Biochemist: The target is a DUF3168 domain-containing protein, with this sequence: MTDPLTGLRAEMAAYLRESPLFEGIAVREEFPGGYKGVPTRQACVTVGISGVERAAAPGGRVKLTLRFDILCPPGGNPGCHSLFDRLCGALFFQKNAFGAVEIHCGDAAFDRETGCLVLTAEAVLAGLLLPNEDAEGEGFTDIIIKAKEV

The starting minibinder is: MSAEEKAKNIKDFIEDYLSKYGFEVSSELYYDEEEEEDILEIIVVYEETGKKTTMNFNLTKLSSSLNLMSPFQLNKIVDAVAEELEVEVRKR

Computed backbone of the complex, before any changes:
Amino acid sequence: MTDPLTGLRAEMAAYLRESPLFEGIAVREEFPGGYKGVPTRQACVTVGISGVERAAAPGGRVKLTLRFDILCPPGGNPGCHSLFDRLCGALFFQKNAFGAVEIHCGDAAFDRETGCLVLTAEAVLAGLLLPNEDAEGEGFTDIIIKAKEV
Amino acid sequence: MSAEEKAKNIKDFIEDYLSKYGFEVSSELYYDEEEEEDILEIIVVYEETGKKTTMNFNLTKLSSSLNLMSPFQLNKIVDAVAEELEVEVRKR
């Protein structure tokens, strides 16, 4: 994967899809707000990147803001706030959960185009973002752990 | 950013994360003359047992337009280190 932010979005979506907390929940990668015009017959979460900010600590450290649009059909199960609770669980409390430092949500609102209640959440994750070099590109995902201590 | 600056930034970031699991992190930066590459060796020691392992970063080949180390990479590192050292770890 050659686009690191697109890769982060994809990894987050895959992580949620594999979480037991998201069984029966559709997870999609969308540009923020890209849920409009998408059929939504089951509870759904879209994952996008909404921000990259320099962290206070130096050395390429960044705050990565992911946006989650939570869409729940009226009268369905789970509702928006229940699914937001599950998102918090996945990001904060599962073993090896992300280095999420905070998550926020707005008010739930009815969206006429989808027919769903929609709640937008944003999570802030820690990251390290470094400039490229002139050599052939390999990402951090190509790191090889050497043999164990004897 | 120089190889030395990259090495420090990577080591500090990994150290901050791994220390939460009881690991000590040190590093050595060296130049591989045969491959003409800067190599960052990260040394990870589990404090409780003294067991250690290493991981290498090819700083010359970190050359995409942008390089991101995210919590996904850090979690993979924790899992791989824990497996190599045969320990079960908990985040504090």
């Amino acid at each position: 994967m050659t686009d690191p932010l697109t890769g982060l979005r994809a990894e987050m979506a895959a992580y949620l899809r594999e979480s037991p907390l998201f069984e029966g929940i559709a997870v999609r990668e969308e540009f923020p707000g890209g849920y409009k015009g998408v059929p939504t017959r089951q509870a759904c979460v879209t994952v996008g990147i909404s921000g990259v900010e320099r962290a206070a600590a130096p050395g390429g450290r960044v705050k990565l803001t992911l946006r989650f649009d939570i869409l729940c059909p009226p009268g369905g199960n789970p509702g928006c706030h229940s699914l937001f609770d599950r998102l918090c669980g996945a990001l904060f409390f599962q073993k090896n959960a992300f280095g999420a430092v905070e998550i926020h949500c707005g008010d739930a609102a009815f969206d006429r185009e989808t027919g769903c209640l929609v709640l937008t959440a944003e999570a802030v994750l820690a990251g390290l973002l470094l400039p490229n070099e002139d050599a052939e590109g390999e990402g951090f995902t190509d790191i090889i752990i050497k043999a164990k201590e004897v | 950013m120089s190889a030395e600056e990259k090495a420090k930034n990577i080591k500090d970031f990994i150290e901050d994360y791994l220390s939460k699991y009881g690991f000590e992190v040190s590093s050595e930066l060296y130049y591989d003359e045969e491959e003409e590459e800067d190599i960052l060796e990260i040394i990870v020691v589990y404090e409780e047992t003294g067991k250690k392992t290493t991981m290498n970063f090819n700083l010359t080949k970190l050359s995409s337009s942008l390089n991101l180390m995210s919590p996904f990479q850090l979690n993979k590192i924790v899992d791989a280190v824990a497996e190599e050292l045969e320990v079960e770890v908990r985040k504090r």

Structural biologist: All structures and binding effects here are computational predictions, with no experimental measurements behind them.

Biochemist: What do M69L and S70I do to the starting binder?

Structural biologist: They are predicted to be deleterious, so the start remains our reference, the design each mutant is made from and compared with. Binder Leu69 keeps the backbone hydrogen bond to target Leu128 but loses methionine's contact with target Phe140. Binder Ile70 reaches target Phe98, while the neighbouring proline leaves target Phe98 and Leu125, perhaps crowded by the branched side chain.

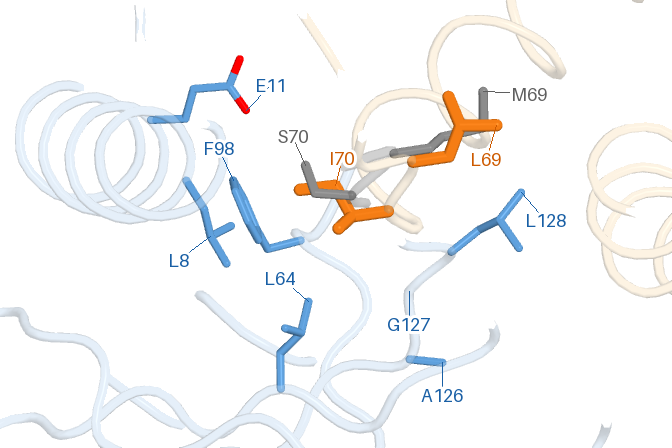
M69L and S70I near target Phe98 and Leu128, with old side chains gray, new ones orange and target residues blue. Here and below, any dashes link polar atoms that lie close in one sampled model; the text goes by what most predictions agree on, which may be fewer bonds.

Biochemist: What about S63Y with S64P, in the loop before the fourth strand?

Structural biologist: That mutant underperforms in silico. Binder Ser63 hydrogen-bonds to the backbone of target Glu136 and Gly137, whereas tyrosine only grazes the surface. Binder Pro64 touches target Asp134 but gives up a backbone bond to target Asn132. The new packing seems a poor trade for those bonds.

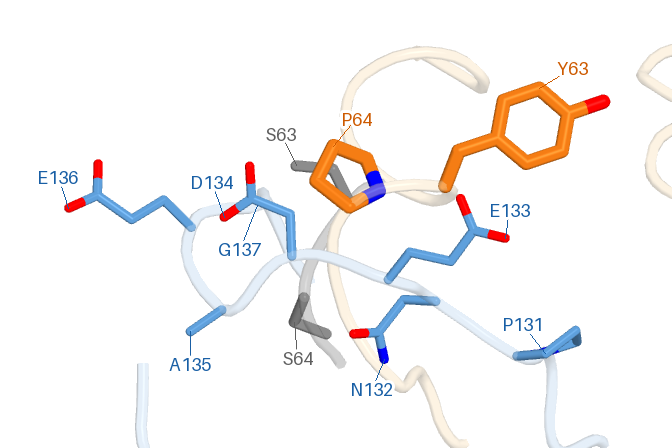
S63Y and S64P beside target Asn132, Asp134, Glu136 and Gly137.

Biochemist: And P71T with F72R, at the start of the second helix?

Structural biologist: This pair is predicted to be beneficial and becomes the reference. Binder Pro71 rests against target Phe98 and Leu125; threonine, which has a hydroxyl and a backbone NH, hydrogen-bonds to the backbone of target Gly99 and Ala126. Binder Arg72 gives up phenylalanine's packing with target Leu8, Met12 and Tyr15, but stays against Phe98 and forms a salt bridge with Glu11. Either mutation could drive the gain.

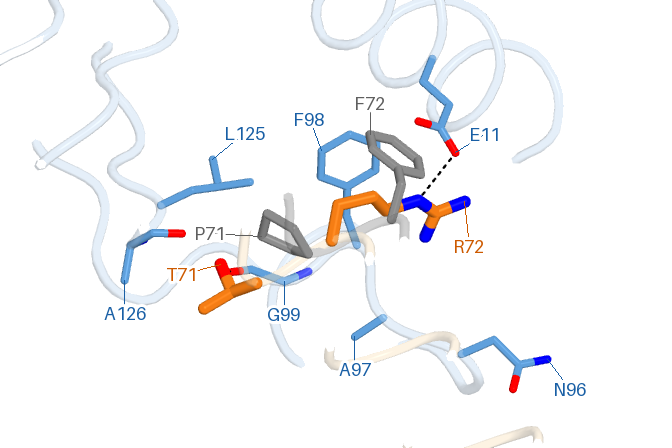
P71T and F72R with target Glu11, Phe98, Gly99 and Ala126.

Biochemist: How do T71P and R72V compare with that?

Structural biologist: They underperform by a wide margin in silico. Binder Val72 packs with target Leu8, Glu11 and Phe98 but cannot form the salt bridge, and the proline loses threonine's hydrogen bonds. Nonpolar contact apparently does not replace these polar interactions.

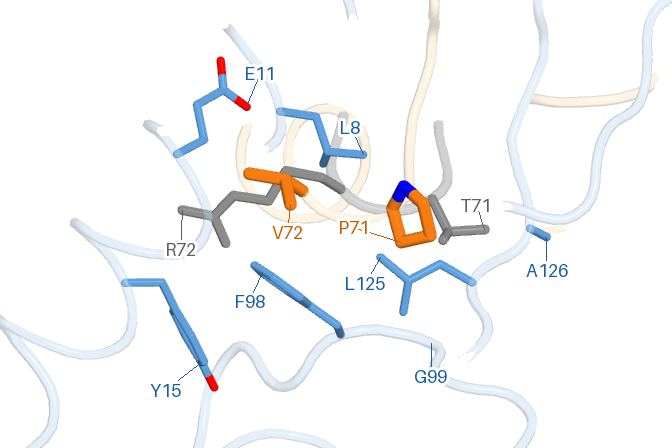
T71P and R72V among target Leu8, Glu11, Phe98 and Ala126.

Biochemist: What happens with L66E and D79P?

Structural biologist: The prediction is strongly deleterious, and no reliable bound arrangement emerges. In the reference, binder Leu66 on the fourth strand lies against target Pro4 and Leu129, and binder Asp79 touches target Asn96. A charge on that nonpolar patch could be costly, as could a proline within the second helix.

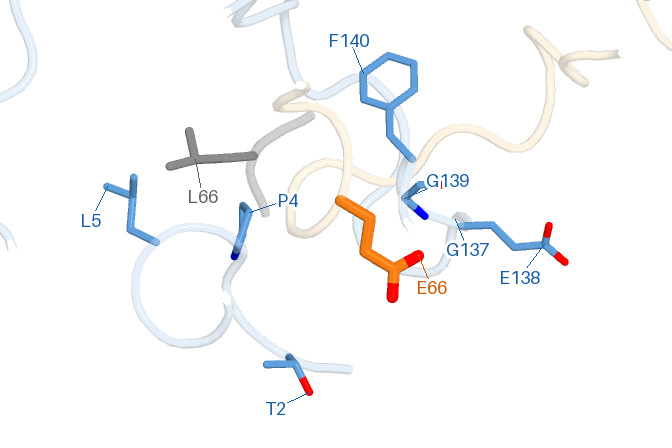
L66E overlaid on the reference pose, near target Pro4, Leu5 and Phe140.

Biochemist: How about S64G with L66Y?

Structural biologist: This mutant outperforms the reference in silico and replaces it. Binder Gly64 keeps the backbone bond to target Asn132 while losing contact with target Met1, and binder Tyr66 covers target Pro4 and Leu129 as leucine does. The contacts don't explain the gain, though a broader ring or a more flexible loop might.

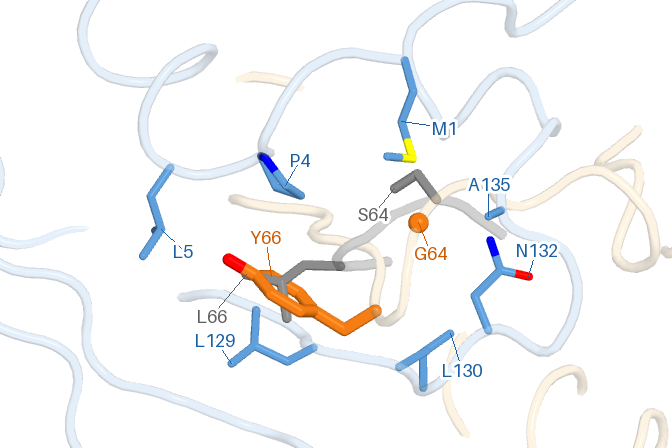
S64G and L66Y with target Met1, Pro4, Leu129 and Asn132.

Biochemist: What comes of combining N9L, F57V, L62H and S65L?

Structural biologist: Together they are predicted to be beneficial, and all are carried forward. In the binder's loop, His62 packs against target Asn132, where leucine touches target Phe140, and binder Leu65 retains its backbone bond to that asparagine. Binder Asn67 gains a hydrogen bond to it too. Meanwhile, binder Leu9 loses a hydrogen bond to target Gly59, and binder Val57 lets go of target Phe140 and Ile143. A better fit around target Asn132 may outweigh those losses, but no single mutation can be credited.

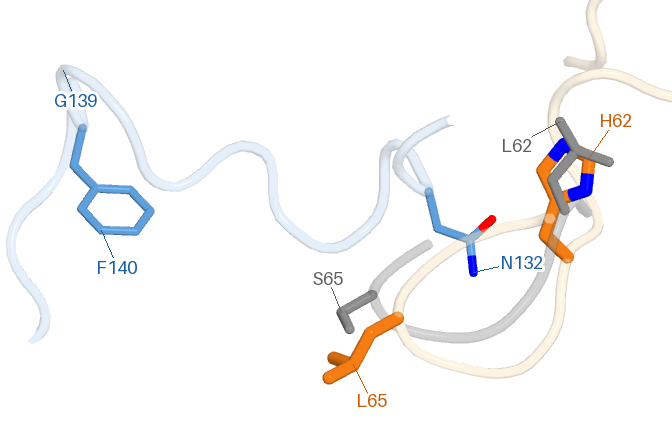
L62H and S65L near target Asn132, Gly139 and Phe140.

Biochemist: And L65F with N75E?

Structural biologist: In silico, the pair underperforms. Binder Phe65 loses the backbone bond to target Asn132, and binder Asn67 loses its bond to the same residue. In the second helix, binder Glu75 trades a hydrogen bond to the backbone of target Ala97 for contact with target Phe98. The cost could arise at either site.

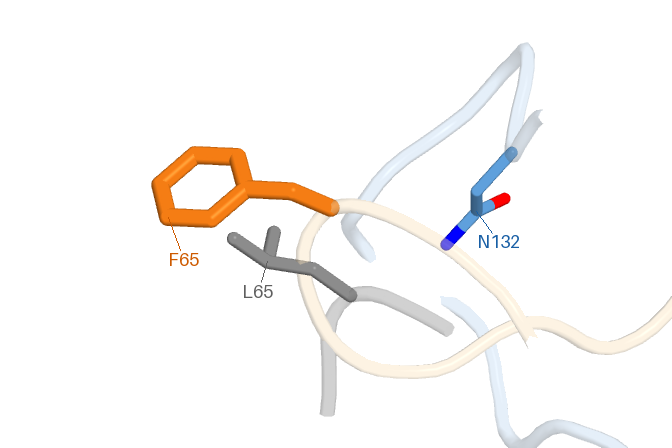
L65F beside target Asn132.

Biochemist: What is the effect of L9Q and S63H?

Structural biologist: They are predicted to be neutral, so the reference stands. Binder Gln9, in the first helix, adds packing with target Leu128 and Leu130 and a hydrogen bond to the backbone of Gly60. Binder His63 adds a backbone bond to target Glu138. Extra contacts need not improve predicted binding.

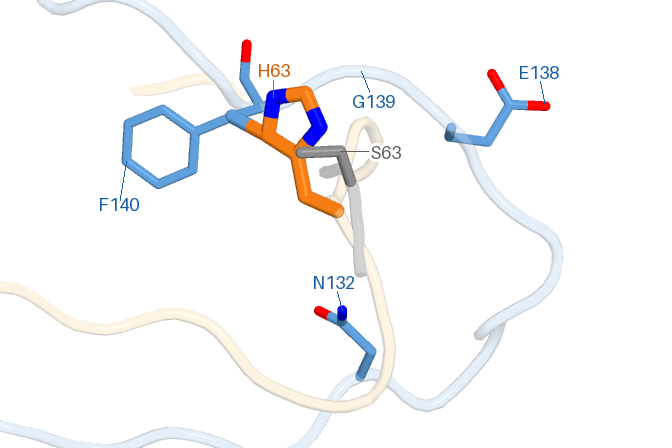
S63H near target Asn132 and Glu138, with the old binder overlaid on the new pose.

Biochemist: Where do N67I and T71Y land?

Structural biologist: They underperform the reference in silico. Both positions keep their backbone pairing, but binder Ile67 loses the hydrogen bond to target Asn132, and binder Tyr71 loses those that threonine's hydroxyl makes to target Gly99 and Ala126. Binder Ser63 and Leu65 also lose their bonds to target Asn132. Tyrosine's hydroxyl probably sits too far out to stand in for threonine's.

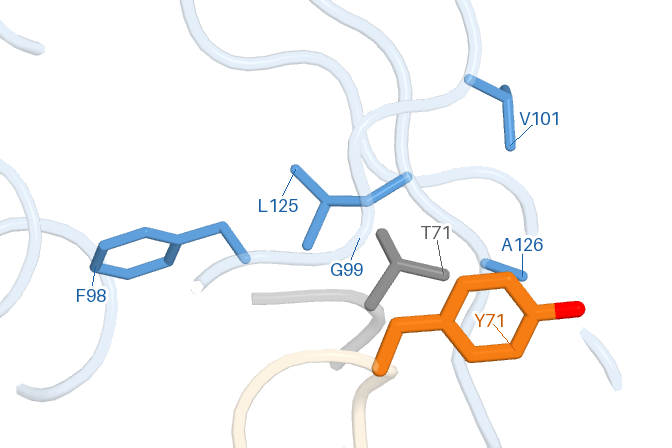
T71Y with target Phe98, Gly99 and Ala126.

Biochemist: What about F13Q and R72I?

Structural biologist: These are predicted to be highly deleterious, and the binder cannot be placed with confidence. In the reference, binder Phe13 on the first helix lies across target Arg61, Ala126, Gly127 and Leu128. Glutamine removes that aromatic surface, while isoleucine cannot form a salt bridge with target Glu11, so separate anchors may fail together.

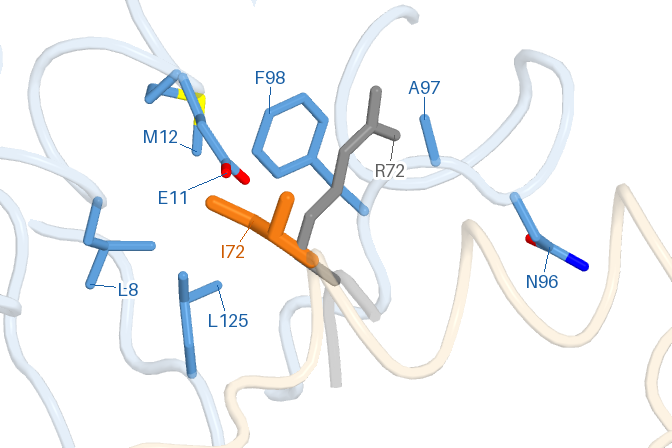
R72I near target Leu8, Glu11 and Phe98.

Biochemist: And if T71Y comes with R72M?

Structural biologist: The computed effect is deleterious. Binder Met72 packs with target Leu8, Glu11 and Phe98, offering a long side chain without arginine's charge, and binder Tyr71 again lacks threonine's side-chain bonds. A new salt bridge between binder Glu41 and target Lys148 does not appear to compensate.

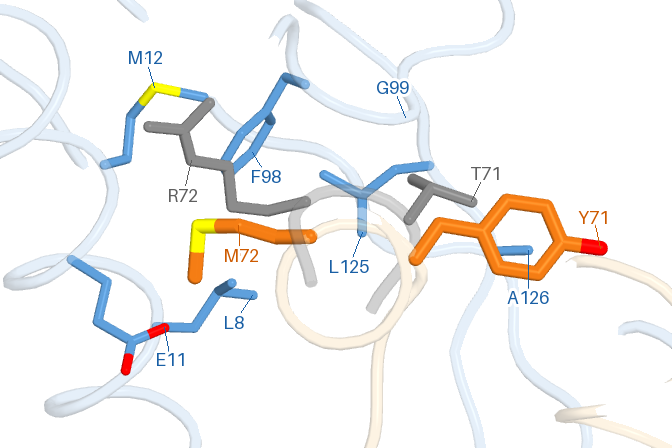
T71Y and R72M among target Leu8, Glu11, Phe98 and Ala126.

Biochemist: How do Y66L and T71A fare?

Structural biologist: They underperform heavily in silico. Binder Leu66 holds target Leu129 but not Pro4. Binder Ala71 keeps the backbone bond to target Ala126 yet has no hydroxyl for further bonding. Since earlier references tolerate leucine at 66, I suspect the alanine, although this mutant doesn't isolate it.

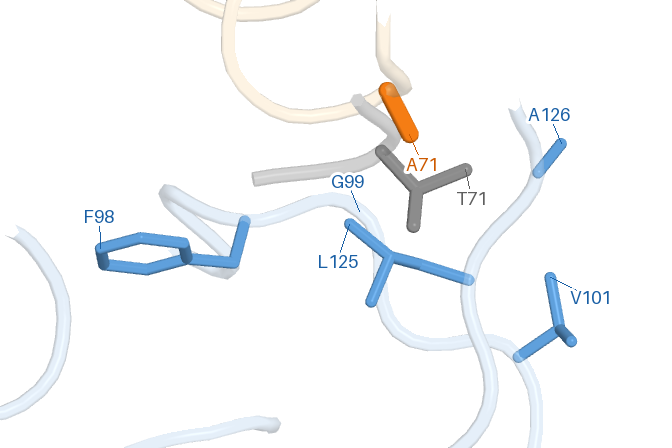
T71A beside target Gly99, Leu125 and Ala126.

Biochemist: What of L65G, Y66E, S70Q and Q73L together?

Structural biologist: The set is predicted to be strongly deleterious, with no trustworthy placement of the binder. In the reference, binder Ser70 and Gln73 only brush the target, whereas binder Tyr66 covers target Pro4 and Leu129. Glutamate on that patch is again a plausible cause, and binder Gly65 might also loosen the pairing with target Asn132.

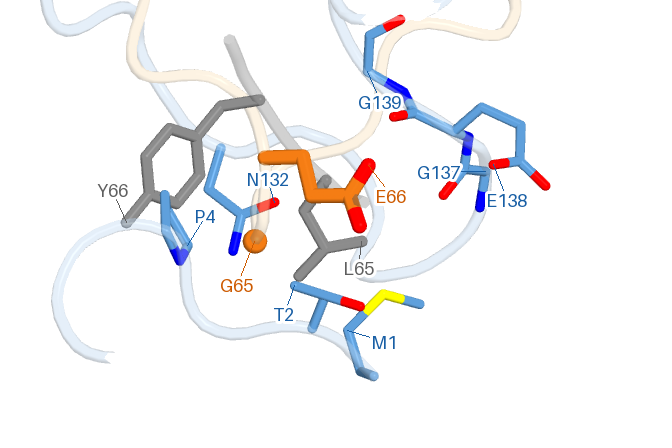
L65G and Y66E near target Pro4 and Asn132.

Biochemist: And Y66D with R72F?

Structural biologist: That mutant greatly underperforms in silico. Binder Asp66 leaves target Pro4 and Leu129, and binder residues 62 to 64 lose their hold on target Asn132. Binder Phe72 packs with target Glu11, Tyr15 and Phe98, without the salt bridge. This fits the idea that an acid at 66 unsettles the strand and adjoining loop.

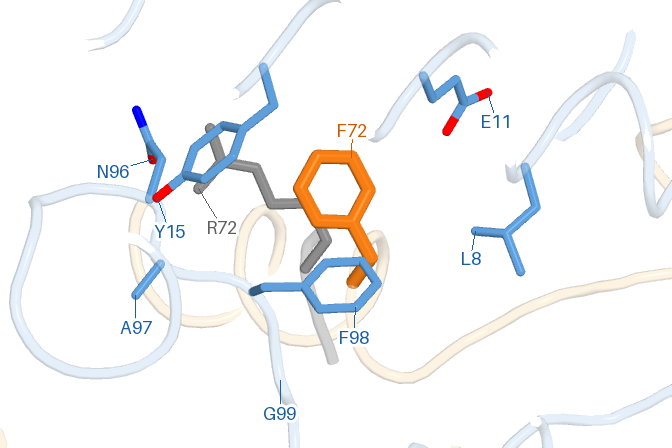
R72F with target Glu11, Tyr15 and Phe98.

Biochemist: What does T71M do alongside R72F?

Structural biologist: A large deleterious effect is predicted. Binder Met71 packs with target Gly99, Leu125 and Ala126, and binder Phe72 with target Leu8, Glu11, Tyr15 and Phe98. The packing broadens, but the hydroxyl's bonds and the salt bridge disappear, suggesting that polar matching matters more here.

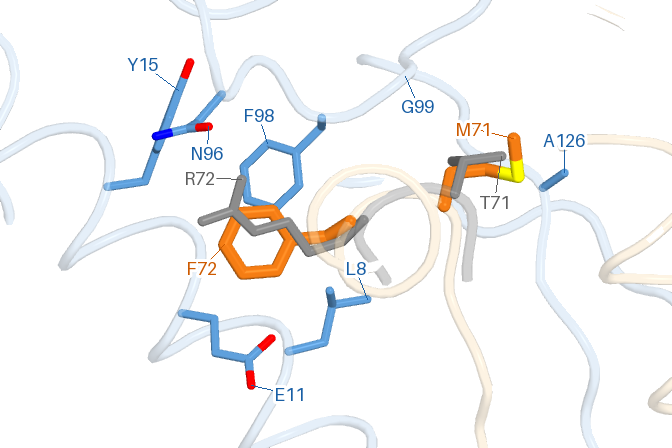
T71M and R72F among target Glu11, Tyr15, Gly99 and Ala126.

Biochemist: Which design is best overall?

Structural biologist: The one carrying N9L, F57V, L62H, S64G, S65L, L66Y, P71T and F72R. It far outperforms the start in silico and has a confidently predicted interface: MSAEEKAKLIKDFIEDYLSKYGFEVSSELYYDEEEEEDILEIIVVYEETGKKTTMNVNLTKHSGLYNLMSTRQLNKIVDAVAEELEVEVRKR

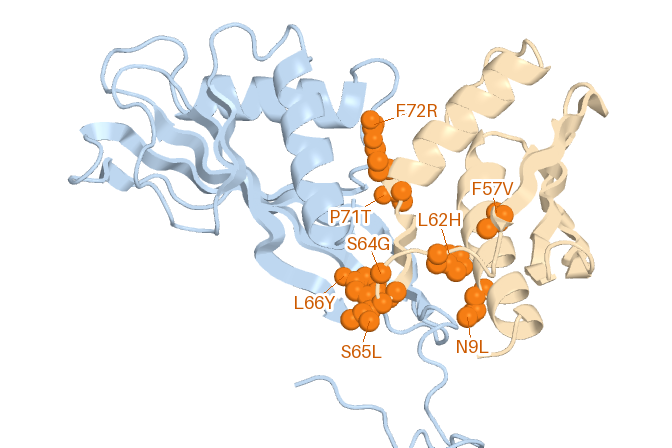
The whole final complex, with the target pale blue, the binder pale orange and side chains that differ from the start as orange spheres.

Biochemist: So what does this target want from a binder?

Structural biologist: The predictions favor backbone pairing of binder residues 65, 67, 69 and 71 with target Asn132, Leu130, Leu128 and Ala126. Around that, they favor nonpolar or aromatic packing: binder Tyr66 and Leu68 over target Pro4 and Leu129, and binder Phe13 against target Arg61 and Leu128.

They also favor well-placed polar groups: a short hydroxyl side chain at binder 71 for the backbone of target Gly99 and Ala126, arginine at binder 72 for target Glu11, and binder Asn67 and the preceding loop for target Asn132. Binder Asp16 and Lys76, never varied, add salt bridges to target Arg61 and Glu11, respectively.

Because the mutations come in groups, each preference is an inference. Still, the predictions argue against acids at binder 66, replacing binder Thr71, hydrophobic substitutes for binder Arg72, and loop changes that give up hydrogen bonds to target Asn132 without making new ones.